# A nanobody against a FecR C-terminal domain-containing protein

Target, a FecR C-terminal domain-containing protein from Bacteroidota: MPEPMALPTGQPQTLVFDHTPVVAVFKKLEAAYGIVINYDVDLLTGCELTAEFGSESLFEKLDLICRATESHYEVIDAQIVIYSKGCR

Starting nanobody (VHH): QVQLQESGGGLVQAGGSLRLSCAASGTTLSDVYNGWYRQAPGKQREWVAGIISPETKIYADFVKGRFTISRDNAKNTVFLQMNSLKPEDTAVYYCNRARSVSEAEDGPWGKGTQVTVSS

The two are predicted to dock like this:
Amino acid sequence: MPEPMALPTGQPQTLVFDHTPVVAVFKKLEAAYGIVINYDVDLLTGCELTAEFGSESLFEKLDLICRATESHYEVIDAQIVIYSKGCR
Amino acid sequence: QVQLQESGGGLVQAGGSLRLSCAASGTTLSDVYNGWYRQAPGKQREWVAGIISPETKIYADFVKGRFTISRDNAKNTVFLQMNSLKPEDTAVYYCNRARSVSEAEDGPWGKGTQVTVSS
């Protein structure tokens, strides 16, 4: 079970996305938290997010992203795996 | 007794604006998830936007930057500012409150407020 994760030291940040491809959002989260997020790029191409994320945990952010993209995630071997039906 | 009361709906021409309000009694809206949802006749209720804090908000893709969710903790009220309205936005709009995003659709649900956008 991975621990709840916070942003890296010295980086208390609000992350802001405006019509941002969800793949780019996931890449930013990978960099910010030092984690691996796996997903099917072809299914998520065309999914965009408009969101602000404050100091809430990574998992709360993932819950919101999954709500917005009708997806869910699981933690497998210390990686986040995103399951989605895709966006149109 | 927890009650949510939506207001601010009405008839508006396409391109117009409305500001929806959701006032709560019997509970607080601060520090929990609040969501706006909508339901058009013959369709399932669909999620529109959610807020956890002033810095943490997220919108459905169809919003396309047209709606803004906000919350005034002192008034125990959550808002949905809707701009650039389109006829497909016609629906009854509902708010809710949940301790977690994953349980946001469990209720309770109010009667909603009707938004009608004419072309």
């Amino acid at each position: 079970m991975p621990e709840p994760m916070a942003l890296p030291t010295g980086q208390p940040q609000t992350l802001v996305f405006d019509h941002t491809p969800v793949v780019a959002v996931f890449k930013k989260l990978e960099a910010a938290y030092g984690i691996v997020i796996n997903y099917d790029v072809d299914l998520l191409t065309g999914c965009e997010l408009t969101a602000e994320f404050g100091s809430e945990s990574l998992f709360e952010k993932l819950d919101l992203i999954c709500r917005a993209t009708e997806s869910h995630y699981e933690v497998i071997d210390a990686q986040i795996v995103i399951y989605s039906k895709g966006c149109r | 007794q927890v009650q949510l009361q939506e207001s601010g709906g009405g008839l508006v021409q396409a391109g117009g604006s409305l500001r929806l309000s959701c006032a709560a009694s019997g509970t607080t809206l601060s520090d929990v998830y609040n969501g706006w949802y909508r339901q058009a006749p013959g369709k399932q209720r669909e999620w529109v936007a959610g807020i956890i804090s002033p810095e943490t908000k997220i919108y459905a893709d169809f919003v396309k930057g047209r709606f803004t969710i906000s919350r005034d903790n002192a008034k125990n009220t959550v808002f949905l500012q809707m701009n650039s309205l389109k006829p497909e936005d016609t629906a009854v709009y509902y708010c809710n409150r949940a301790r977690s995003v994953s349980e946001a659709e469990d209720g309770p649900w109010g009667k909603g407020t009707q938004v009608t956008v004419s072309s």

The site combined a strand edge around target T50–F53, a loop carrying G54 and E56, and a helix presenting D63, L64, R67 and A68. The binder's CDR2 paired with the strand through backbone hydrogen bonds, while its Y33 (CDR1), W47 (framework), V101 and E105 (both CDR3) met the helix. Numbering runs sequentially along each chain, not by an antibody scheme.

All structures and outcomes here were computed, not measured, with each model judged at its interface. Each variant was built on, and compared with, the best design so far.

## Strand pairing and helix packing

K57G/V101I ranked far worse, and the complex could not be modelled with confidence. In the starting binder, K57 had shared a backbone hydrogen bond with target E52, and V101 had packed against target D63 and L64. Glycine may loosen a strand and isoleucine may crowd the helix, but the effects could not be separated.

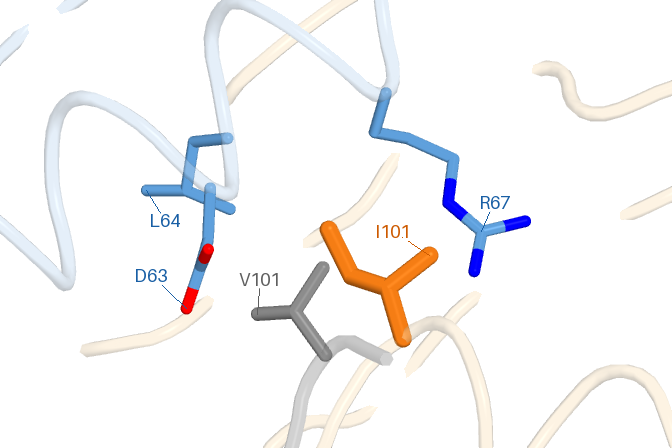
V101I laid onto the earlier pose beside target D63, L64 and R67, with the old side chain gray, the new one orange and target residues blue. Each close-up shows one of several predicted models, with close polar atoms joined by dashes; a bond that most other predictions lack is treated as absent in the text.

V101D alone was computed to be unfavorable. Aspartate kept neither valine's packing nor its backbone hydrogen bond to target R67, and binder E105 lost its salt bridge to that arginine. A carboxylate probably suits neither greasy L64 nor acidic D63.

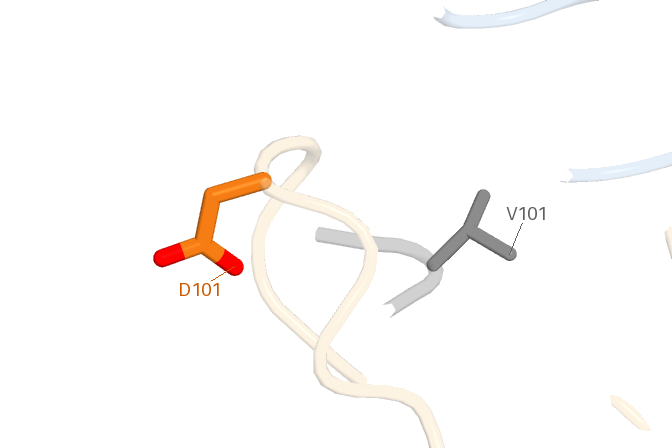
V101D, with the old binder laid onto the new pose and no target residue near enough to draw.

With T56S/I58M in CDR2, predicted affinity fell sharply and no reliable pose emerged. Binder T56 had packed on target F53 and E56 and hydrogen-bonded to G54 and E56, while I58 had nestled among target A51, F53, L64 and A68. Both replacements lack the β-branch that favors an extended backbone, and either could have been responsible.

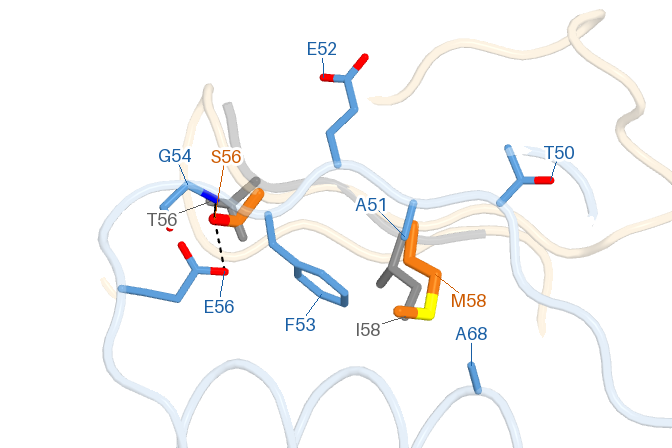
T56S and I58M near target A51, F53, G54, E56 and A68.

## The pocket between strand and helix

I58T ranked far worse and left the binding mode uncertain. Threonine retains the β-branch but is smaller and carries a hydroxyl, so it probably filled this nonpolar target pocket poorly.

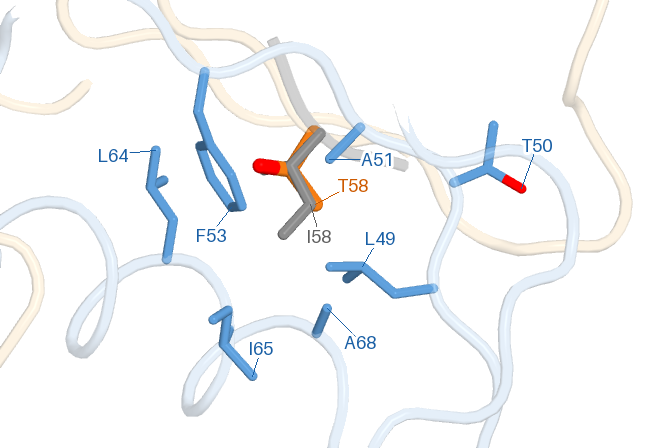
I58T among target L49, A51, F53, L64, I65 and A68.

I58R/A104T was computed to be strongly unfavorable, again without a trustworthy pose. Binder A104, in CDR3, had only grazed target R67. Burying a long, charged arginine in isoleucine's pocket is the likelier problem, though it was not tested alone.

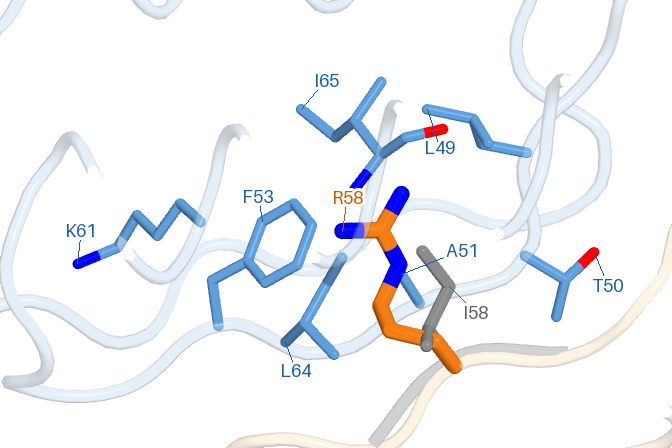
I58R laid onto the earlier pose, near target L49, A51, F53, L64 and I65.

Predicted affinity fell with I58L. Leucine kept all of isoleucine's partners and also reached target L49 and I65, while new contacts to target H19 and R67 appeared elsewhere. Touching more residues did not mean a better fit, which suggests that the pocket selects for shape as well as hydrophobicity.

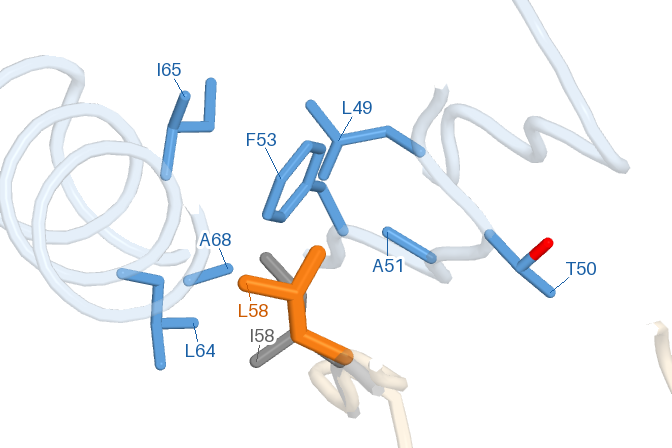
I58L among target L49, A51, F53, L64, I65 and A68.

## The CDR2 turn

P54Y/T56K ranked far worse, with no dependable placement of the binder. Its P54 had merely brushed target E52, but proline can hold a turn in shape. Lysine might seem a match for target E56, yet it replaced threonine's compact packing and hydrogen-bonding hydroxyl. Either edit may have disrupted the turn.

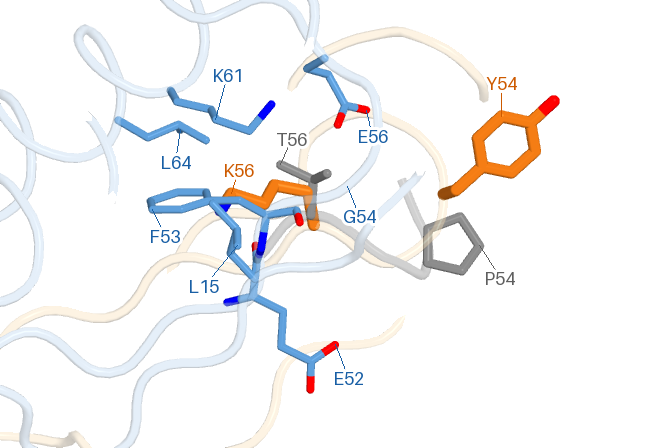
P54Y and T56K laid onto the earlier pose, near target E52, F53, G54 and E56.

S53A/S102E lowered predicted affinity steeply and gave no credible pose. Alanine removed the hydroxyl through which binder S53 had bonded to target E56. Binder S102 had made no stable contact, but glutamate there added negative charge to CDR3 near an acidic surface, so the cause remained ambiguous.

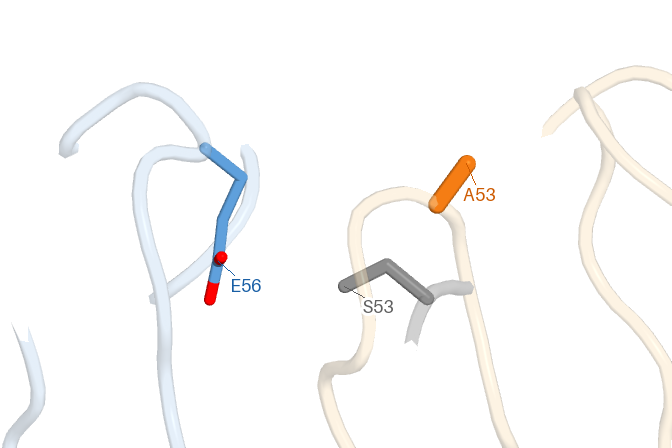
S53A beside target E56.

## CDR1 and CDR3

Y33F was computed to be unfavorable. The ring still lay against target L64 and now touched R67, while binder I58 exchanged target F53 for L49. Losing the hydroxyl may have shifted the packing, although no hydrogen bond from it had been seen.

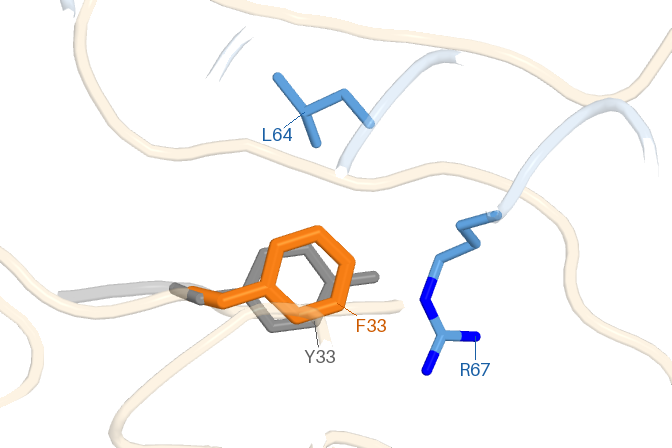
Y33F beside target L64 and R67.

R99E/S100R ranked better and became the best design so far. Neither CDR3 position touched the target consistently before or after, so contacts did not explain the gain. An effect on loop shape or charge distribution is possible.

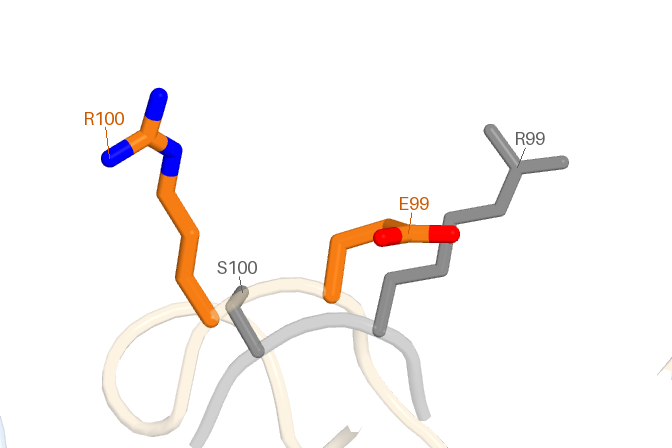
R99E and S100R, with no target residue near enough to draw.

## The strand edge

Predicted affinity rose with E55R/Y59F, and both CDR2 edits were carried forward. Binder R55 preserved the backbone hydrogen bonds to target F53 and G54 and added a salt bridge to E52. Binder F59 met target T50 just as tyrosine had. The charge reversal beside a target glutamate is the plausible explanation, but it was not isolated.

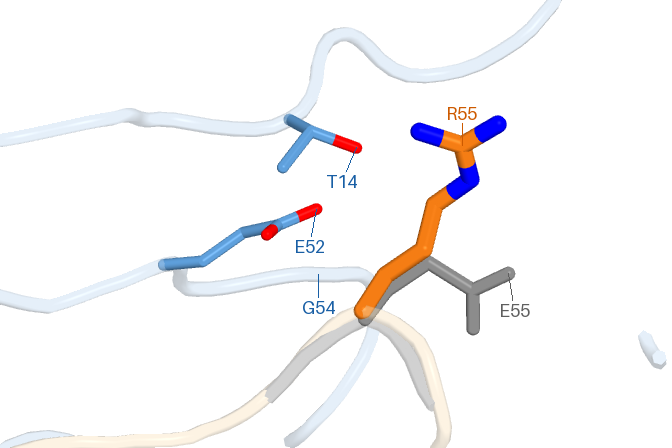
E55R near target T14, E52 and G54.

R55Y/E105H ranked worse. Tyrosine gave up the salt bridge to target E52 and the backbone bond to F53, and histidine lost all steady contact with target R67. Two charge pairs vanished together, and their separate costs were unknown.

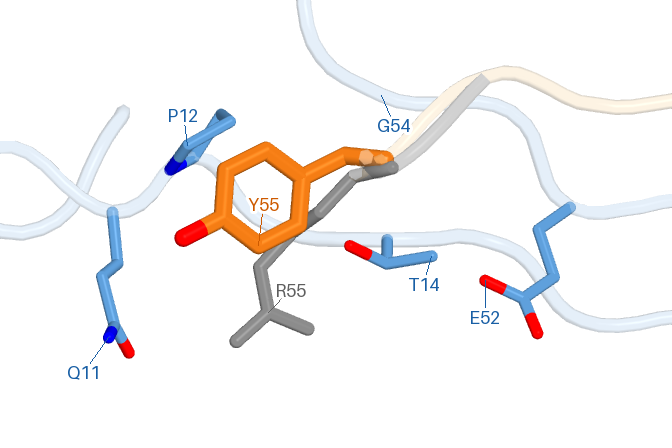
R55Y near target Q11, P12, T14, E52 and G54.

S53G/K57T was computed to be highly unfavorable. Threonine maintained the backbone bond to target E52, but glycine could not bond to target E56. Nearby, binder I52 came away from target E56 and L64, and binder R55 lost its backbone bond to G54 while gaining one through another contact, with T14. The CDR2 turn appeared to have shifted, through either edit or both.

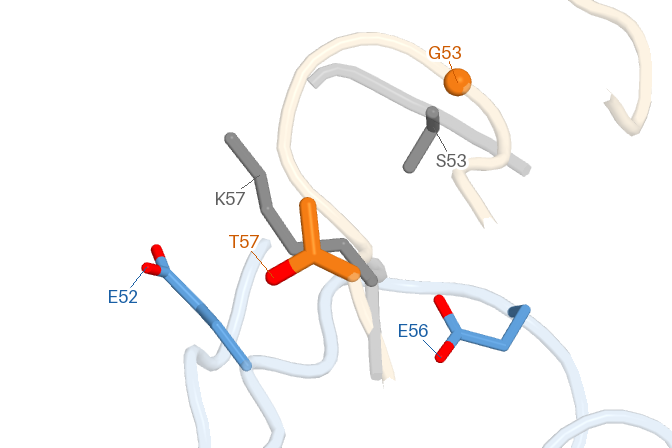
S53G and K57T near target E52 and E56.

## The helix face and its flanks

S102F raised predicted affinity and joined the best design so far. Where serine had found no lasting partner, phenylalanine packed against target D63, and neighboring binder V101 gained packing on target R67. The ring probably extended the surface that CDR3 covered on the helix.

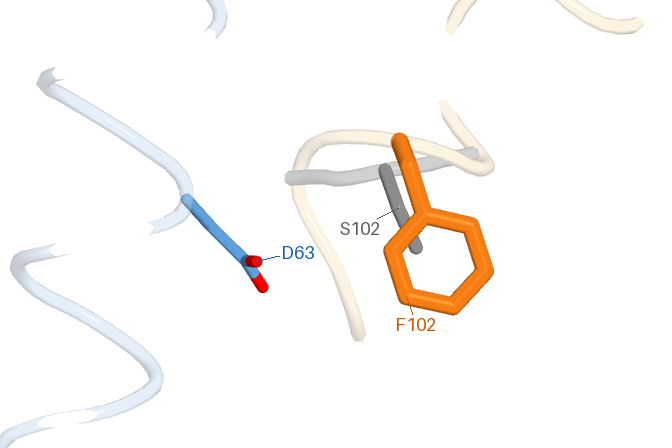
S102F beside target D63.

F59D ranked worse. The binder's backbone bond to target T50 survived, and aspartate packed there too, so lost contacts were not the explanation. Aspartate is a poor strand former, and it added negative charge near binder D61, which already lay close to target E48.

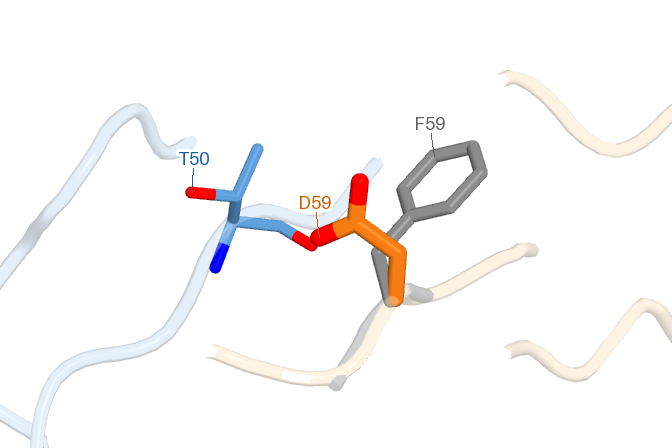
F59D beside target T50.

Predicted affinity dropped heavily with Y33M. Methionine reached target L64 and R67, but binder E105 lost its salt bridge to R67 and binder R55 its backbone bond to target F53. Together with the milder loss for phenylalanine, this suggests that both the ring and the hydroxyl of tyrosine helped seat the binder.

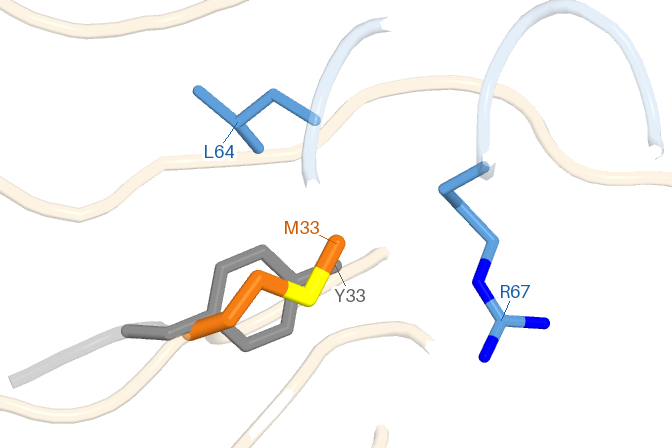
Y33M beside target L64 and R67.

I52Y/V101R ranked far worse. Binder Y52, in CDR2, left target E56, packed on E60, D63 and L64, and hydrogen-bonded to D63. Binder R101 formed salt bridges with target E3 and E60 but abandoned L64 and R67, and binder W47 also lost R67. The two larger side chains probably displaced the close fit on the helix, and the new polar bonds did not compensate.

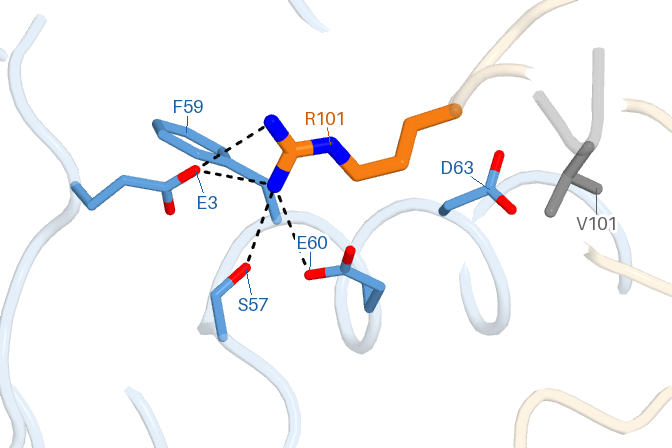
V101R, with the old binder laid onto the new pose, near target E3, F59, E60 and D63.

## What the target wants

The overall best design carried E55R/Y59F/R99E/S100R/S102F. It ranked far better than the start, and its interface was predicted with confidence.

Final nanobody: QVQLQESGGGLVQAGGSLRLSCAASGTTLSDVYNGWYRQAPGKQREWVAGIISPRTKIFADFVKGRFTISRDNAKNTVFLQMNSLKPEDTAVYYCNRAERVFEAEDGPWGKGTQVTVSS

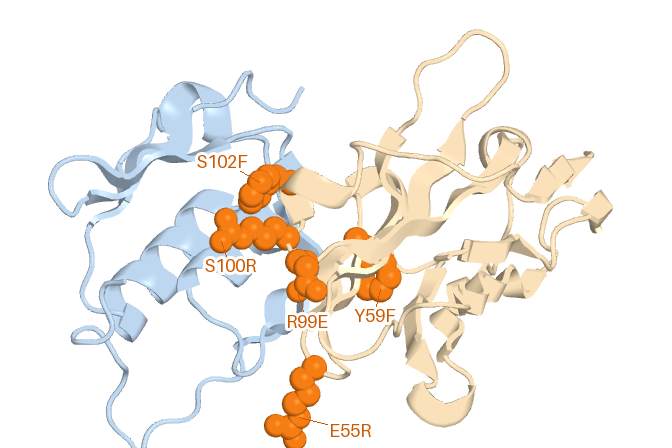
The final complex, with the target pale blue, the binder pale orange and side chains that differ from the start as orange spheres.

The predictions favored a CDR2 whose backbone paired with the target strand at binder positions 55, 57 and 59. Isoleucine at 58 suited the nonpolar pocket better than even leucine. The small hydroxyl side chains of binder S53 and T56 served target E56, although neither was edited alone. Arginine at 55 and an aromatic ring at 59 were favored, with the caveat that the salt bridge from R55 to target E52 did not persist in the final model.

Against the helix, the predictions favored tyrosine at binder position 33, compact hydrophobic residues at 52 and 101, and phenylalanine at 102. Binder W47, never edited, packed on target R67 and A68, and E105 supplied the charge partner for R67. The pair E99/R100 helped for reasons the contacts left open.

The models argued against polar residues at 58, aspartate at 59 or 101, glycine in CDR2 and added bulk at 52 and 101, though some of these appeared only in paired edits. New contacts were a poor guide whenever they came at the expense of the strand pairing or the fit around target L64 and R67.